# Nanobody variants against a carboxymuconolactone decarboxylase-like protein

The binder covers a largely helical surface of its target, a bacterial carboxymuconolactone decarboxylase-like domain-containing protein. The helices present aromatic and aliphatic side chains among charged ones, and the site extends onto connecting loops and segments near both ends of the chain.

Target sequence: MATQTPSAAQQLIGDVAPKLVQLTDDVLFGDVWERPGLSPRDRSLITVAALTALYRTSQLPYHLRLALANGVTADELVETITHLAFYAGWPNAMSAATALKEVLAEEQPAEEPTTAHAG

Starting nanobody (VHH, 123 residues): EVQLLESGGGEVQPGGSLRLSCAASGFELKFSYTSWYRQAPGKQREWVSTIGLKGRPSYAESVKGRFTISRDNAKNTLYLQMSSLRAEDTAVYYCATLPAGFWYSSGPSLFYWGQGTLVTVKP

Predicted complex (target, then binder):
């Protein structure tokens, strides 16, 4: 009996498309993303640009998170989106900027309120 | 439940070394992109380093050549070996994880953070 946690793709669509899950986990993330010919940073920028241009709003937030994990800064993502407004379309850039705003808000650690005054 | 617990912070002289650890539970680090971030007082959090699924490291320019990220899959622990420390390295260091293979994000956040460990490089 396997004891490991199912992958995100397995949990999402494993009951319907197990081969697609295997290819996603083993080939896309486990091989292509790990190949040395482009840095993880460059792969993330290319992926964010493609998703923005193709208006893939459901997949964009994950890849914005991965770009940040691969060392692209929030300022660089803002510059990327701003640049793409002129090549991929204004609505595409506005949607990407909105997704980035939401991603950046969730990456802040929860802060407990500090006691601002004594009773 | 997913937990990340950082340790190894402390005070050190300029030029000194520290090794940070991040013990993970509730998931396996080998299936996630795992990273170190840091936040100095009054500044925004900044990315330091990430280790990929096959162990490929990436580093912020400010720490290249001085910091080394590594992962021990058997202990489910992420490490950051810091050397040649400078005053500007003073910060709370956080580990973070993002599961690989997740490309649909309509659900809850999957970006998990530890509590942080303080590194102070004395002037």
């Amino acid at each position: 009996m396997a004891t490991q946690t199912p992958s995100a793709a397995q949990q999402l669509i494993g009951d319907v498309a197990p081969k697609l899950v295997q290819l996603t986990d083993d080939v896309l993330f486990g091989d292509v993303w790990e190949r040395p010919g482009l840095s993880p940073r460059d792969r993330s920028l290319i992926t964010v640009a493609a998703l923005t241009a193709l208006y893939r709003t459901s997949q964009l937030p994950y890849h914005l998170r991965l770009a940040l994990a691969n060392g692209v800064t929030a300022d660089e993502l803002v510059e990327t989106i701003t640049h793409l407004a002129f090549y991929a379309g204004w609505p595409n850039a506005m949607s990407a900027a909105t997704a980035l705003k939401e991603v950046l808000a969730e990456e802040q650690p929860a802060e407990e309120p500090t006691t601002a005054h004594a009773g | 439940e997913v937990q990340l617990l950082e340790s190894g912070g402390g005070e050190v002289q300029p030029g000194g070394s520290l090794r940070l650890s991040c013990a993970a539970s509730g998931f396996e680090l080998k299936f996630s992109y795992t990273s170190w971030y840091r936040q100095a007082p009054g500044k925004q959090r900044e990315w330091v380093s990430t280790i990929g699924l096959k162990g490929r490291p990436s580093y912020a320019e400010s720490v290249k050549g001085r910091f080394t990220i590594s992962r021990d899959n058997a202990k489910n622990t992420l490490y950051l070996q810091m050397s040649s420390l400078r005053a500007e390295d003073t910060a709370v260091y956080y580990c973070a994880t993002l599961p690989a293979g997740f490309w649909y994000s309509s659900g809850p956040s999957l970006f998990y953070w530890g509590q942080g460990t303080l590194v102070t490089v004395k002037p």

Every structure and binding outcome here is a computational prediction, with no measurement behind it. Numbering is sequential along each chain and follows no antibody scheme. Each mutant is made from the parent sequence, meaning the best binder so far, and is compared with it.

## 1. Y33->E

Binder Y33, in CDR1, rests against target L66. Note on Y33->E: predicted binding drops sharply. The mutant cannot be placed reliably on the target, so there are no new contacts to read. A carboxylate is probably a poor substitute for an aromatic ring against leucine. Y33 stays.

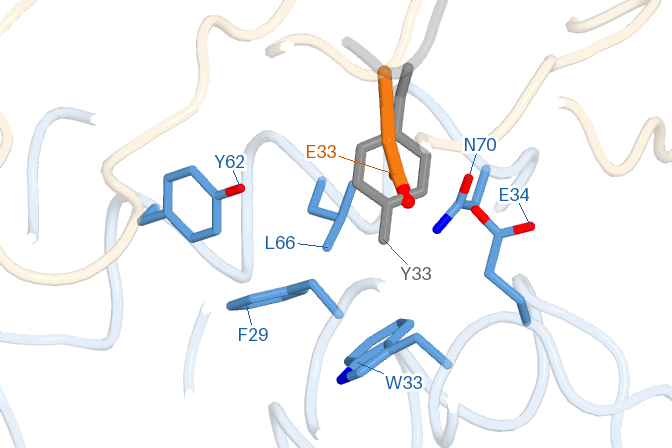
Y33->E, with the old side chain gray, the new one orange and target residues, including F29, E34 and L66, blue. Only one of the repeated predictions is pictured each time, with dashes for its possible hydrogen bonds; some don't hold up in repeat predictions, and the text doesn't count them.

## 2. Y104->D

In CDR3, binder Y104 touches target L12 and S58. Introduced into the binder, Y104->D leaves predicted affinity about the same. The aspartate keeps target S58 and hydrogen-bonds to target Q59, while hydrogen bonds elsewhere are both gained and lost. The ring appears dispensable, but the parent sequence stands.

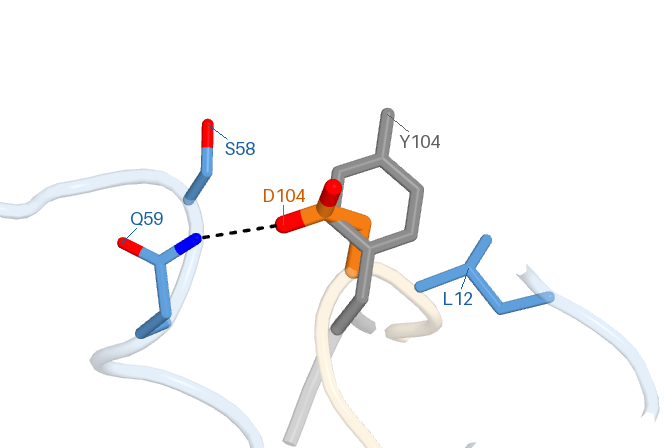
Y104->D beside target L12, S58 and Q59.

## 3. L53->T/R56->L

In CDR2, binder L53 lies against target F29, and its backbone bonds to target E34. Binder R56 hydrogen-bonds to the target backbone at R35 and L38 and touches target P36 and P40. For this variant, the modelled interface binds much as before, and neither replacement is kept. The F29 contact and the arginine's bonds disappear, but new backbone bonds from binder G55 and L56 to target E34 may compensate.

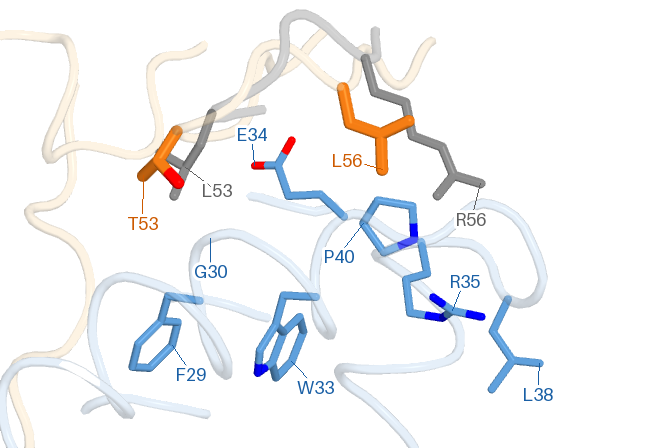
L53->T/R56->L near target F29, E34 and P40.

## 4. S105->E/F111->Y

Binder S105 and F111, both in CDR3, contact target P61 and E107 respectively. Against the parent sequence, S105->E/F111->Y is predicted to leave binding essentially unchanged. Both new side chains only graze the target, and binder S109 and W113 lose hold of target E106 and E107, suggesting that these contacts contribute little. The pair is set aside.

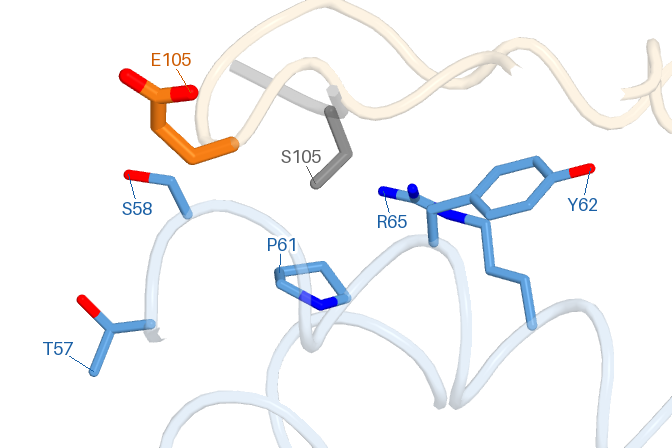
S105->E near target T57, S58 and P61.

## 5. P57->T/Y104->E

Binder P57, in CDR2, has no consistent partner, while Y104 meets target L12 and S58. The computed outcome of P57->T/Y104->E for target engagement is no real change. The threonine also stays clear, and the glutamate still reaches target L12, perhaps through its methylene groups. Neither is carried forward.

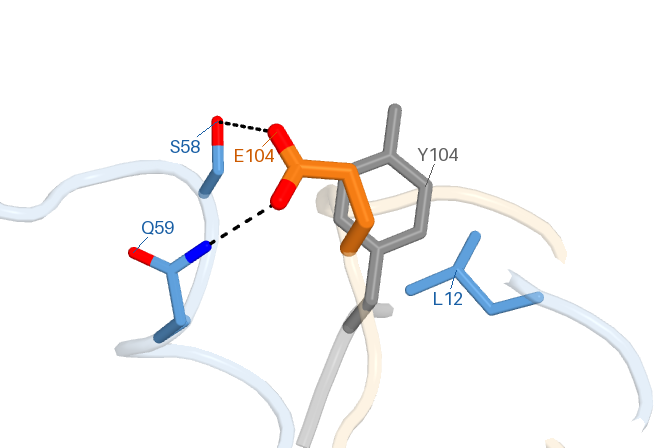
Y104->E with target L12, S58 and Q59.

## 6. Y104->T/F111->Y

This mutant alters two binder aromatics, Y104 on target L12 and S58, and F111 on target E107. Checked in silico, it looks like a wash. The new tyrosine retains target E107, while the threonine makes only glancing contact, again implying that position 104 needs little bulk. The parent sequence remains.

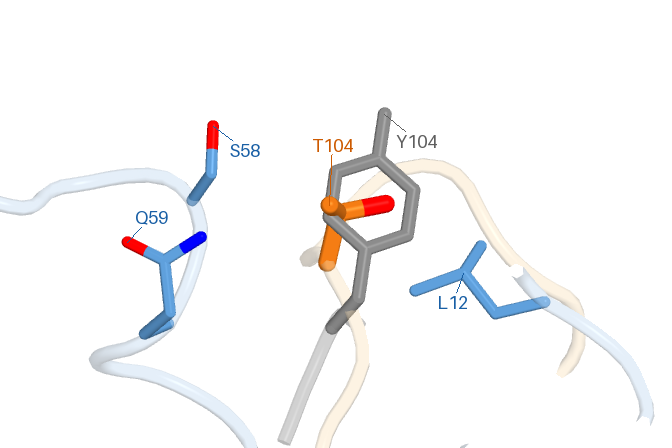
Y104->T alongside target L12, S58 and Q59.

## 7. S105->H

Binder S105 sits against target P61. Note on S105->H: predicted binding stays put. The histidine hydrogen-bonds to target R65, while binder W113 loses its bond to the backbone of target E107. The exchange seems roughly even, and serine stays.

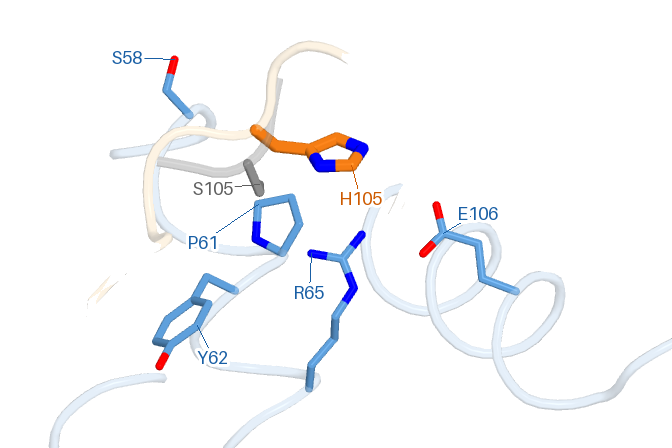
S105->H among target P61, Y62 and R65.

## 8. G26->E

Binder G26, in CDR1, just brushes target T5. Introducing G26->E gives a computed affinity that is roughly conserved, so glycine is retained. The glutamate's backbone bonds to target T3, while binder S105 and S109 lose contacts. A bond to a probably mobile chain end may be worth little.

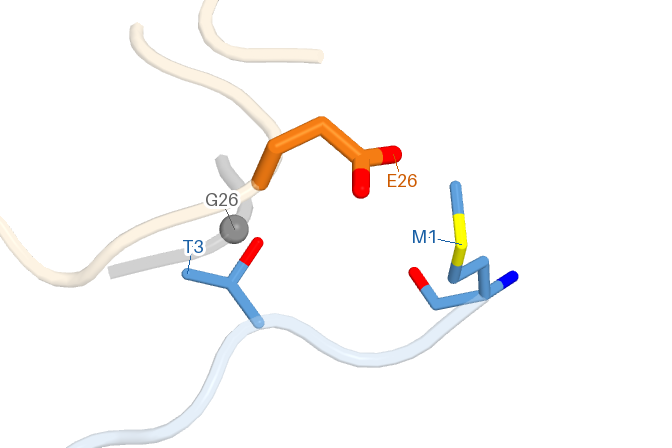
G26->E next to target M1 and T3.

## 9. E28->D/K54->G

Binder E28, in CDR1, skims target Q4. Binder K54, in CDR2, lies along target G30 and E34, bonding to the latter through its backbone. For the E28->D/K54->G variant, the interface is predicted to bind better, and this becomes the parent sequence.

The aspartate hardly reaches target T5. Binder G54 keeps the backbone bond to target E34, its neighbours G55 and R56 add their own, and binder F31 gains target S7. Glycine may let the loop curl its backbone amides around the carboxylate, although neither replacement is tested alone.

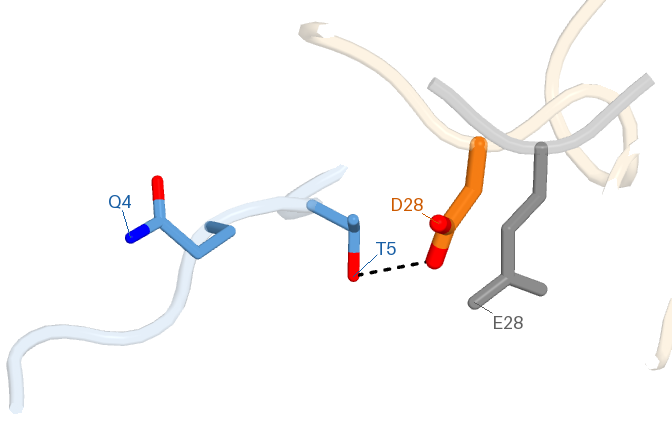
E28->D near target Q4 and T5.

## 10. G101->L

The backbone of binder G101, in CDR3, hydrogen-bonds to target Y62. Against the parent sequence, G101->L is predicted to make a poorer binder. The leucine touches target A8, but the bond is gone, possibly because a side chain disturbs the loop shape that glycine allows. G101 stays.

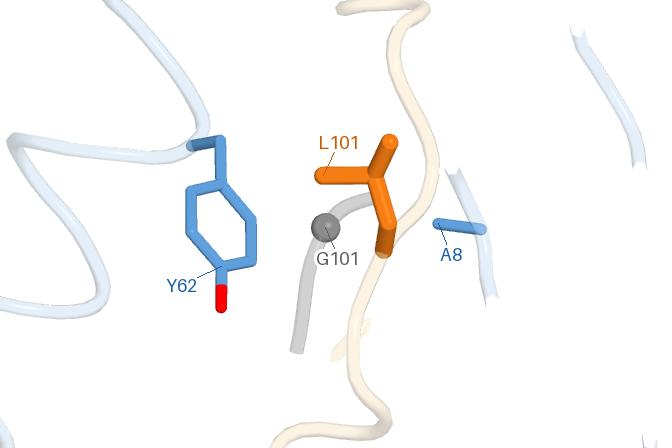
G101->L with target A8 and Y62, the old binder overlaid on the new pose.

## 11. T50->I/P99->D

Binder T50, in CDR2, hydrogen-bonds to the backbone of target A69, and the backbone of P99, in CDR3, bonds to target Y62. The predicted outcome of T50->I/P99->D for engagement is a loss, and the pair is dropped. The pose shifts and both bonds vanish, as does the one from binder G101 to target Y62. Isoleucine still touches target A69 but has no hydroxyl, and aspartate lacks proline's rigidity; either could be responsible.

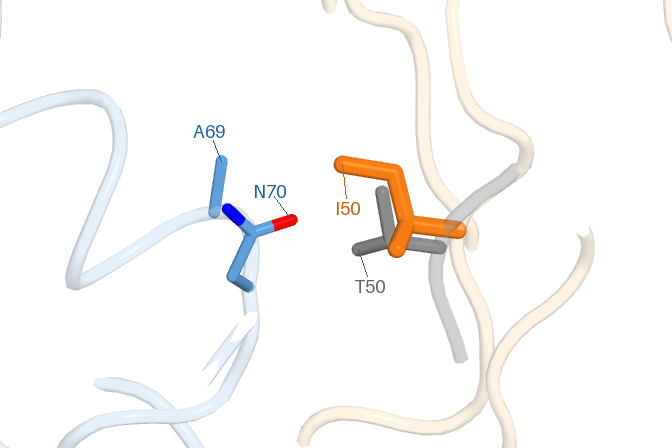
T50->I beside target A69 and N70.

## 12. G52->Y

Binder G52, in CDR2, makes only faint contact with target E34. Checked in silico, G52->Y looks like a severe downgrade. The ring reaches target P40 and N70, but binder G55 and R56 lose their backbone bonds to target E34. The added bulk probably pries the loop away, and glycine is kept.

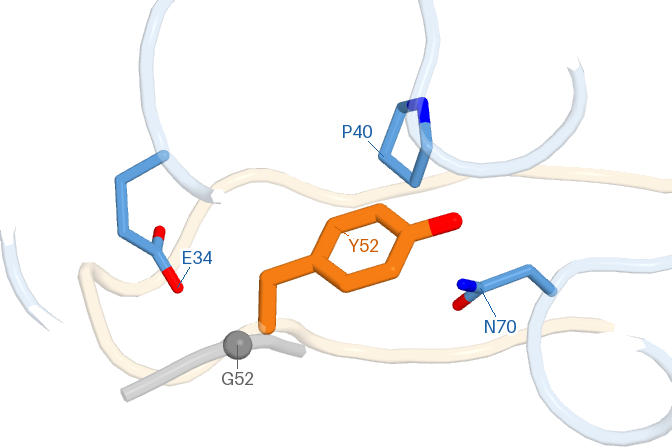
G52->Y among target E34, P40 and N70.

## 13. R56->F/F102->P

Binder R56 bonds to target E34, R35 and L38 and touches target P36 and P40, but lies near the like charge of target R43. Binder F102, in CDR3, contacts target A8 and Y62. Note on R56->F/F102->P: modelled binding holds about level, and the parent sequence stands.

The new phenylalanine preserves the packing and the backbone bond to target E34, while the proline keeps only target A8. Relief of charge repulsion may offset the arginine's lost hydrogen bonds.

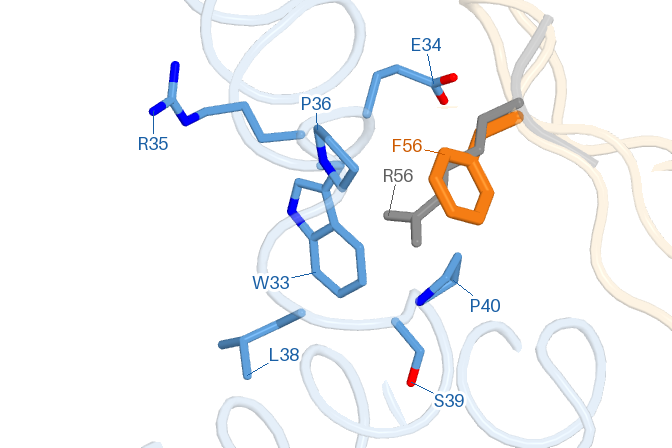
R56->F with target E34, P36 and P40.

## 14. L110->R

Binder L110, in CDR3, has no lasting contact with the target. Introduced into the binder, L110->R improves predicted affinity and is carried forward. Both the arginine and binder F111 now lie against target R65. Two arginines can stack despite their like charges, and nearby target E106 plausibly makes the added positive charge favorable.

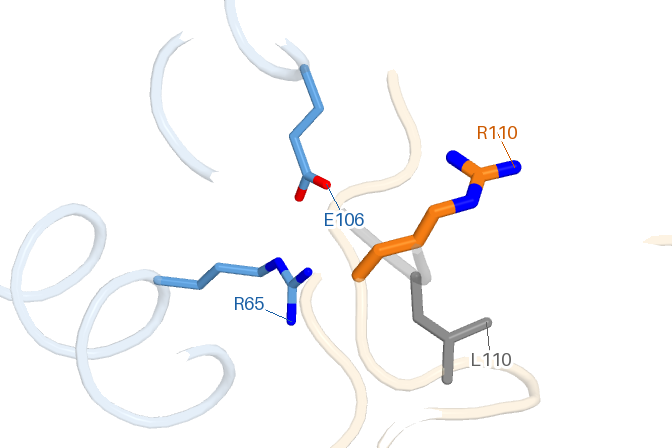
L110->R beside target R65 and E106.

## 15. S32->M/L53->V

Binder S32, in CDR1, has no regular target partner, while L53 touches target F29 and bonds through its backbone to target E34. For the S32->M/L53->V variant, the modelled interface binds better, and both replacements join the parent sequence. Valine keeps the leucine's contacts, methionine makes no steady ones, and binder F27 picks up target T5. These contacts do not clearly explain the gain or assign it to either replacement.

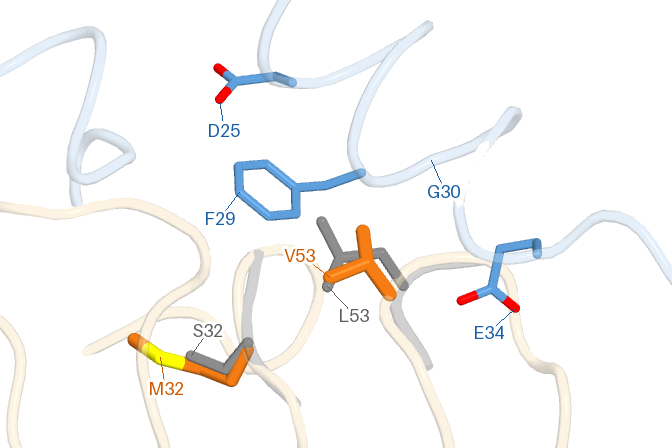
S32->M/L53->V with target D25, F29, G30 and E34.

## 16. G52->D/P108->A

Binder G52 grazes target E34, and P108, in CDR3, grazes target R65. Against the parent sequence, G52->D/P108->A is predicted to give a far poorer binder and is discarded. The aspartate puts negative charge beside target E34, the alanine has no stable contact, and binder V53 loses target F29 and E34. Binder Y33 also leaves target F29. Crowding at position 52 would fit both this and the tyrosine result, with repulsion added here, though P108->A may contribute.

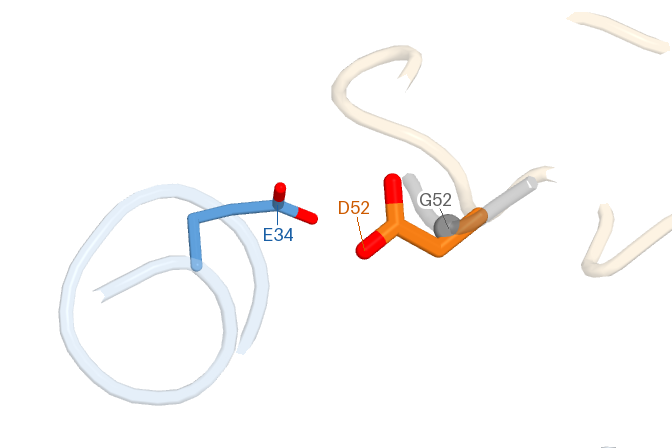
G52->D next to target E34.

## 17. R56->E/Y104->D

Binder R56 engages target E34, R35, L38 and P40, while Y104 now rests on target A8 and Q11. The expected outcome of R56->E/Y104->D for engagement is a loss, so neither is kept. The glutamate retains only target E34, and the aspartate only target A8. Earlier mutants tolerate Y104->D, as well as leucine or phenylalanine at 56, so an acid beside target E34 is the likelier cause, though it is not isolated.

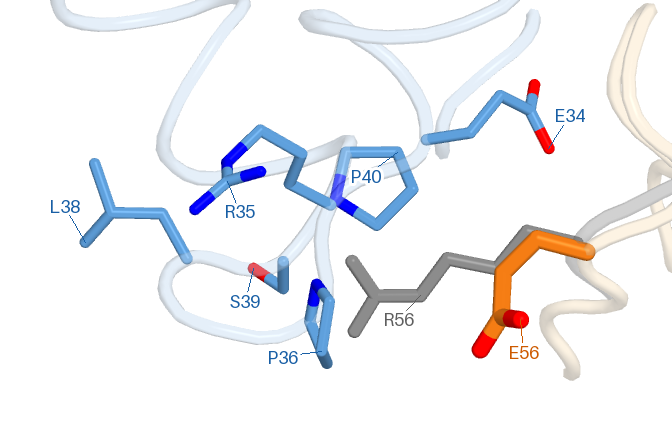
R56->E near target E34, R35, L38 and P40.

## The best design and what the target favors

The top-ranked design carries E28->D/S32->M/L53->V/K54->G/L110->R. It is predicted to bind far better than the start, and its interface is modelled with confidence.

Final sequence: EVQLLESGGGEVQPGGSLRLSCAASGFDLKFMYTSWYRQAPGKQREWVSTIGVGGRPSYAESVKGRFTISRDNAKNTLYLQMSSLRAEDTAVYYCATLPAGFWYSSGPSRFYWGQGTLVTVKP

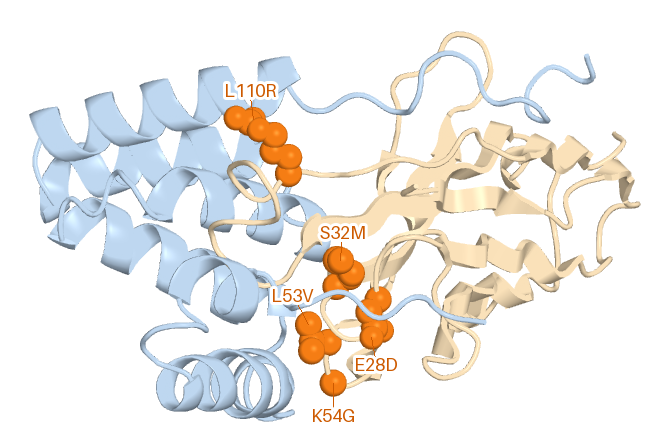
The whole final complex, with the target pale blue, the binder pale orange and side chains that differ from the start as orange spheres.

The predictions favor a compact CDR2 whose backbone, from binder positions 53 to 56, hydrogen-bonds to target E34. The best version has glycine at 52 and 54 and valine at 53, while position 56 appears to accept arginine or a hydrophobic side chain. They also favor nonpolar cover for target F29, Y62 and L66, supplied by binder Y33, V53, L98 and A100.

Binder T50 and framework W47 offer side-chain hydrogen bonds to the backbone of target A69, and binder P99 and G101 present their backbone to target Y62. Arginine is favored at binder position 110, where the final model shows a salt bridge to target E106. Binder positions 26, 104 and 105 are comparatively tolerant.

The predictions argue against acids at binder position 33 and probably at 52 and 56, against bulk at 52 or 101, and against giving up the T50 and P99 hydrogen bonds together.